Mutating a minibinder against Hexamita inflata frataxin

The binder, a 69-residue protein of three helices, covered a patch of β-strands and adjoining loops on frataxin from Hexamita inflata. This surface offered small hydrophobic side chains bordered by polar and charged ones. The binding outcomes below were estimated from computed scores of modelled structures, and neither outcomes nor structures were measured.

Target sequence: MNSHVCKCEPFTAIADKCLEEVTKYIDKKLPDAETKESHGVFAFKTDAGEFVLNRQVPEKQMWLSSPVSGPSHFDYVQNRFYEKNKKIGLSELLEKEIDQILKQ

Starting binder: GLEEEARRLIREGEDLMRRAEEAGQSYESAIFAFMLLDNLQGYIEEGIPLTASQVEDARRALREAIAAQ

The binder's second helix lay across target Val41, Ala43 and Val52, while its third helix met target Ser38 and His39. Every mutation below was made in the binder, and each mutant was compared with the baseline, the best design up to that point.

1. F32M replaced a ring in the second helix that packed against target Lys36, Glu37, Val41 and Ala43. Predicted affinity decreased, and the starting design remained the baseline. The mutant could not be placed reliably on the target. Methionine is hydrophobic, but its flexible chain probably covered this patch less well than a flat ring.

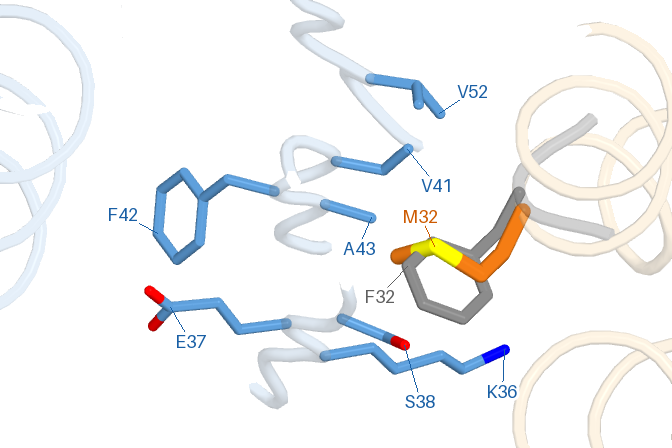
F32M overlaid on the earlier pose near target Lys36, Glu37, Val41 and Ala43, with the old side chain gray, the new one orange and target residues blue. In every panel, a dashed line is a polar contact in that particular model; the text follows the consensus of the predictions, so the two can differ.

2. M35L altered a second-helix residue resting on target Val41, Val52 and Asn54. It was predicted to impair binding and was dropped. No dependable binding arrangement emerged, perhaps because leucine's forked end fitted poorly where an unbranched methionine could bend.

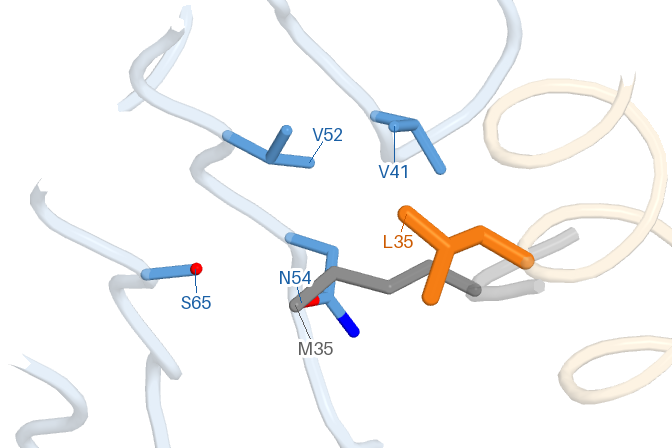
M35L beside target Val41, Val52 and Asn54.

3. M35V put a shorter side chain in place of the same methionine, which touched target Val41, Val52 and Asn54. Predicted affinity increased, making this mutant the baseline. Val35 kept all those partners, although binder Asn39 lost its hydrogen bond to target Asn54. A compact group close to the helix may have suited this spot better than methionine or leucine, which both reach farther.

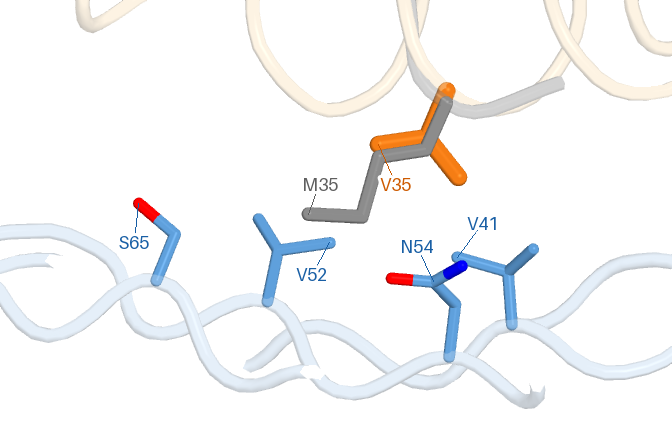
M35V with target Val41, Val52 and Asn54.

4. F32V removed the ring that, in this baseline, lay against target Lys36, Val41 and Ala43. The mutation was expected to reduce affinity sharply and was discarded. The binder's position became uncertain. Valine was probably too small to span the area that phenylalanine had covered.

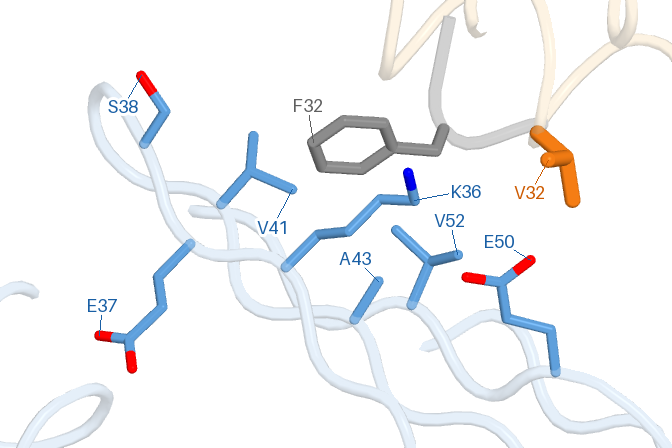
F32V near target Lys36, Val41 and Ala43.

5. T51Y enlarged a loop residue that only grazed target His39. It was predicted to diminish binding, so Thr51 stayed. The tyrosine did pack against that histidine, and the contacts alone did not explain the loss.

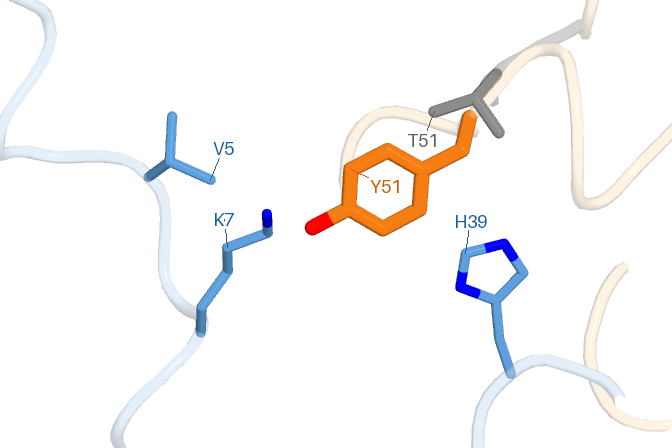
T51Y with target Val5, Lys7 and His39.

6. S29K+F32G+E64N combined changes to the ring on target Lys36, Val41 and Ala43 and to two peripheral residues. Loop residue Ser29 had brushed target Glu50, and third-helix Glu64 had brushed target Lys36. Predicted affinity fell steeply, and the set was rejected. The model gave no trustworthy complex. Losing the ring was a plausible cause, though the three effects could not be separated.

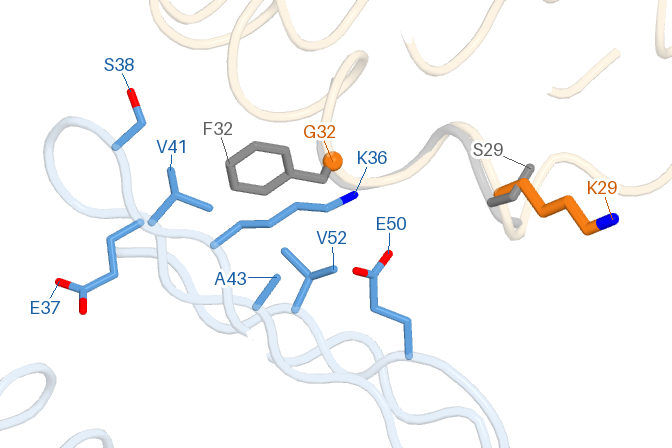
F32G and S29K overlaid on the earlier pose near target Lys36, Val41, Ala43 and Glu50.

7. A20L changed a first-helix residue with no persistent target contact. Predicted affinity was essentially unchanged, and the baseline kept its alanine. Leucine likewise made no lasting contact with frataxin.

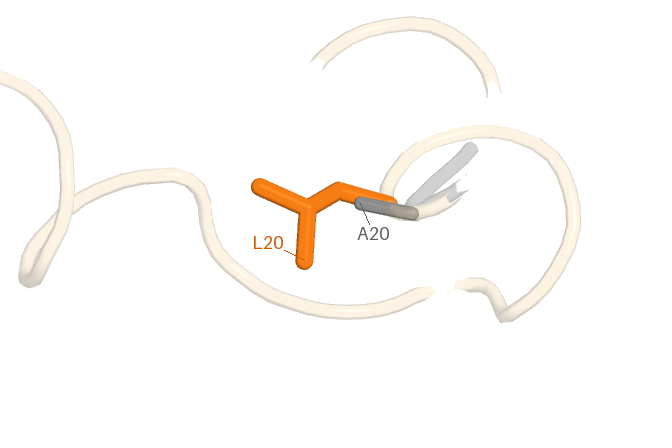
A20L, with no target residue near enough to be drawn.

8. Q25R+E28N+I31M changed two loop residues without stable target contacts, along with second-helix Ile31, which packed on target Val52. The combination was expected to enhance affinity, and all three mutations were carried forward. Asn28 packed against target Glu50 and hydrogen-bonded to its backbone. Met31 lightly touched target Glu50, Val52 and Ser65, while Arg25 made no steady contact. Exchanging an acid for a neutral amide beside a target glutamate may have helped, but no single mutation could be credited.

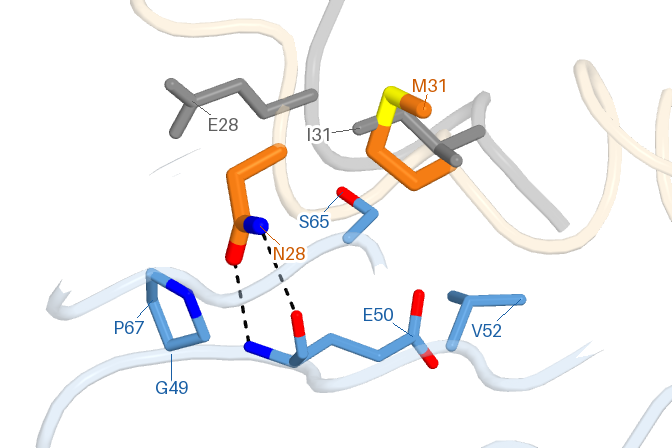
E28N and I31M among target Glu50, Val52 and Ser65.

9. F32I+D57E+E64R replaced the ring on target Lys36, Glu37, Val41 and Ala43, a third-helix aspartate that packed on and hydrogen-bonded to target Ser38, and the glutamate skimming target Lys36. It was predicted to impair binding severely and was not kept. No reliable placement was found. Ring loss, a longer acid at the serine and a positive charge near the lysine could each have contributed.

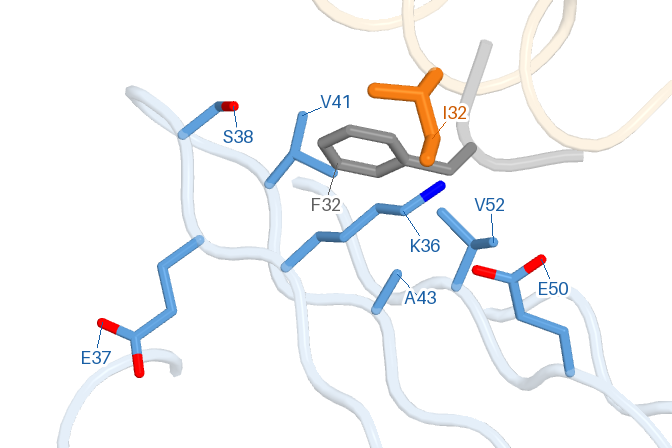
F32I near target Lys36, Glu37, Val41 and Ala43.

10. N28S+L36F+N39Q changed the asparagine bonded to target Glu50 and two second-helix residues. Binder Leu36 had packed on target Ser38 and Val41, while binder Asn39 had only fringed target His39, Val41, Asn54 and Gln56. A large decrease in predicted affinity ruled the mutant out. Its orientation on frataxin was uncertain, and with two established contacts altered together, the cause was unclear.

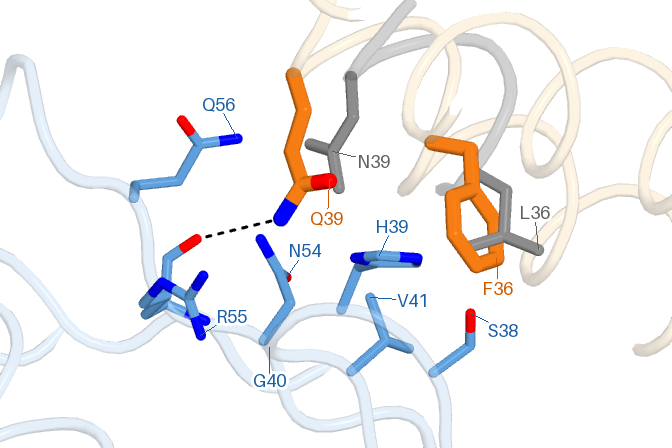
N39Q and L36F near target Ser38, His39, Val41, Asn54 and Gln56.

11. N28E+M31P+N39H altered the hydrogen-bonding partner of target Glu50, the methionine lightly touching target Glu50, Val52 and Ser65, and the asparagine loosely adjoining target His39, Val41, Asn54 and Gln56. The set was expected to reduce affinity greatly and was discarded. Glu28 had no steady contact, whereas Pro31 packed on target Glu50 and Val52, and binder His39 hydrogen-bonded to target Asn54 and the backbone of target Arg55. The lost bond at position 28, or strain from a proline in the helix, may have outweighed these additions.

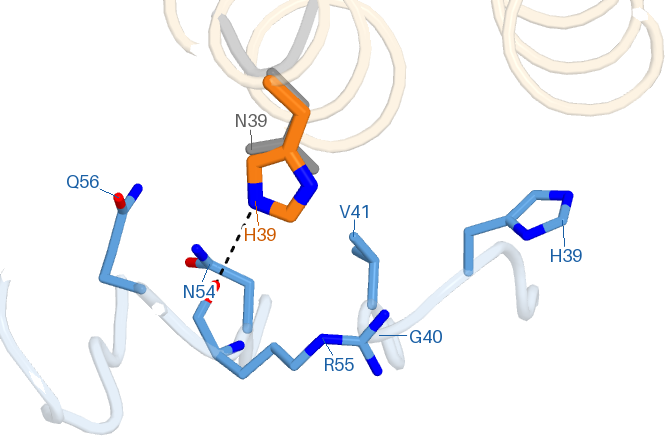
N39H beside target Asn54, Arg55 and Gln56.

12. D57A trimmed the aspartate that packed against target Ser38 and hydrogen-bonded to it. Predicted affinity decreased, so Asp57 was retained. Alanine made only glancing contact with target Ser38 and His39. A methyl group cannot accept a hydrogen bond from the serine, which likely explained the loss.

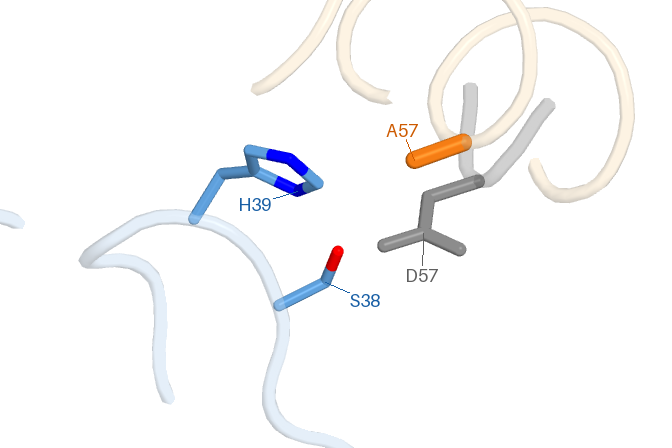
D57A with target Ser38 and His39.

13. A20L was tested again, now alongside Q25R+E28N+I31M, with Ala20 still lacking a steady target contact. This time it was predicted to improve binding and joined the baseline. Leu20 also stayed off the interface, so the contacts gave no explanation. An effect on the binder's own packing, dependent on the intervening mutations, was one possibility.

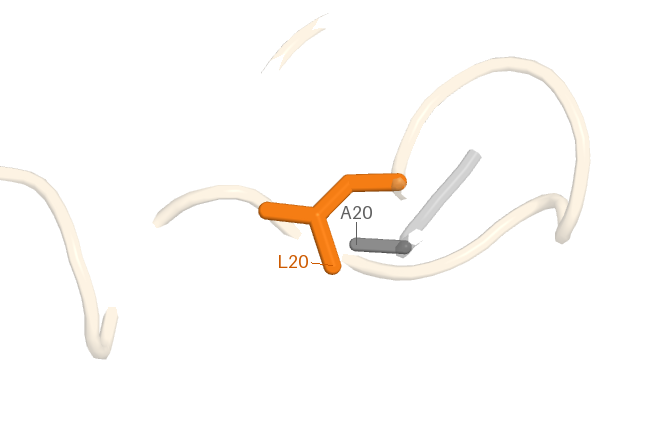
A20L, with no target residue within drawing range.

14. Y27P replaced a loop residue that had no lasting contact with frataxin. It was predicted to boost binding and was adopted. Pro27 had no such contact either, but binder Met31 now packed on target Val52. Proline restricts the backbone and may have steadied the approach to the second helix.

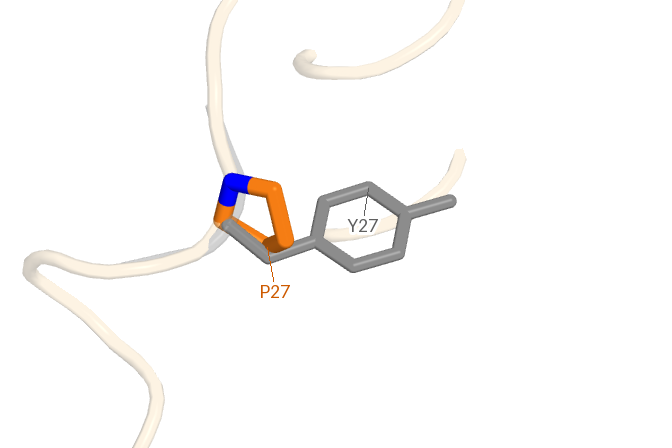
Y27P, with no target residue close enough to show.

15. N28T changed the asparagine that packed on target Glu50 and bonded to its backbone. Predicted affinity dropped substantially, and Asn28 stayed. Threonine only brushed the glutamate, and the hydrogen bond was gone. Although polar, its shorter side chain probably could not reproduce the reach and geometry of the amide.

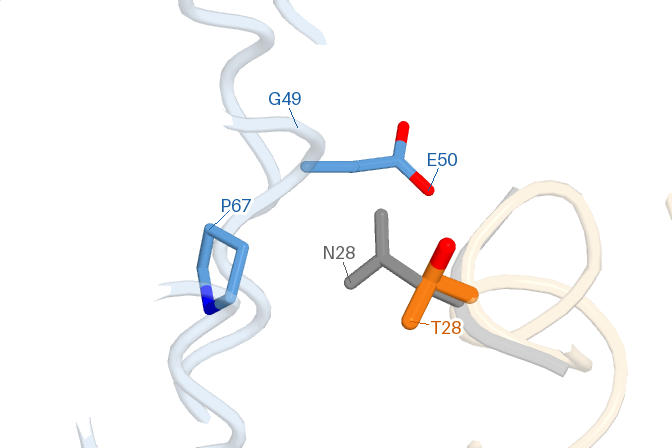
N28T near target Gly49, Glu50 and Pro67.

16. L36F, on its own, enlarged the leucine lying against target Ser38 and Val41. It was predicted to diminish binding greatly and was rejected. The model could not settle on a credible complex, suggesting that the ring was too bulky or rigid here. This mutation may also have contributed to the result for mutant 10.

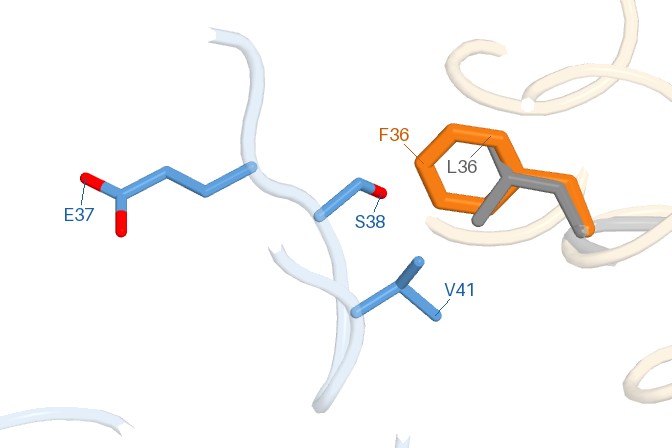
L36F overlaid on the earlier pose near target Glu37, Ser38 and Val41.

17. F32Y added a hydroxyl to the ring covering target Lys36, Glu37, Val41 and Ala43. Predicted affinity held about level, and the baseline kept Phe32. Tyrosine retained the packing on target Lys36, Val41 and Ala43, though not Glu37. Together with the other substitutions here, this suggested that the aromatic ring was the important feature.

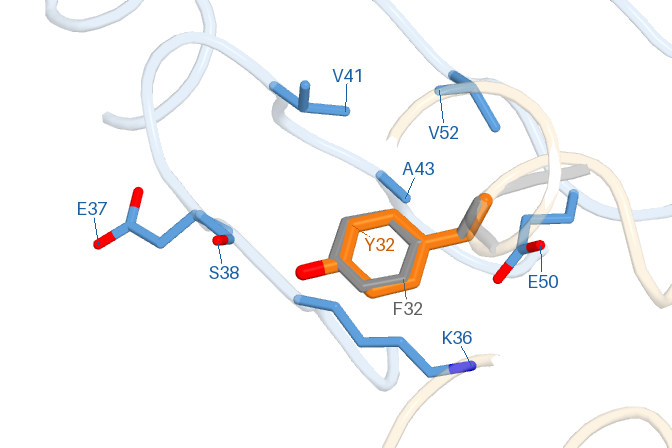
F32Y with target Lys36, Glu37, Val41 and Ala43.

The best design overall was mutant 14, carrying A20L+Q25R+Y27P+E28N+I31M+M35V. Its predicted binding was far better than that of the starting design, and its interface was modelled with confidence.

Final binder: GLEEEARRLIREGEDLMRRLEEAGRSPNSAMFAFVLLDNLQGYIEEGIPLTASQVEDARRALREAIAAQ

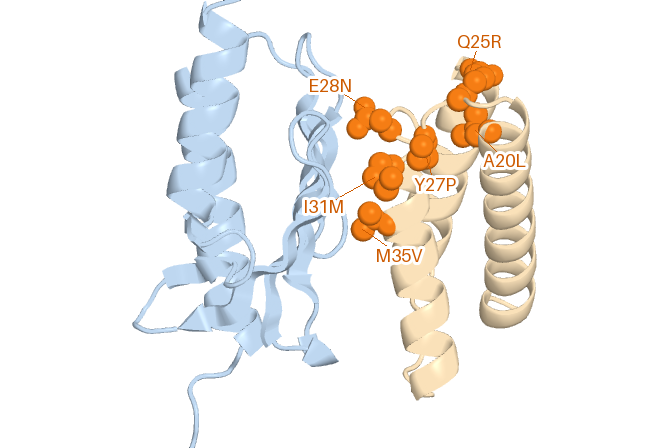
The whole final complex, with the target pale blue, the binder pale orange and side chains that differ from the start as orange spheres.

For this frataxin surface, the predictions favored a hydrophobic centre with closely matched side-chain sizes. That meant an aromatic ring at binder position 32 over target Lys36, Val41 and Ala43, a compact valine at 35 against target Val41, Val52 and Asn54, and leucine at 36 beside target Ser38 and Val41. Binder Met31 added packing on target Val52. At the edges, they favored binder Asn28 bonding to the backbone of target Glu50 and binder Asp57 bonding to target Ser38. Binder Ser53 and Gln54 also engaged target His39, but were never varied. Away from the interface, binder Pro27 and, in the later baseline, Leu20 were favored too. The predictions argued against non-aromatic residues at binder position 32, leucine at 35, phenylalanine at 36, tyrosine at 51, and replacements that gave up the hydrogen bonds at 28 or 57.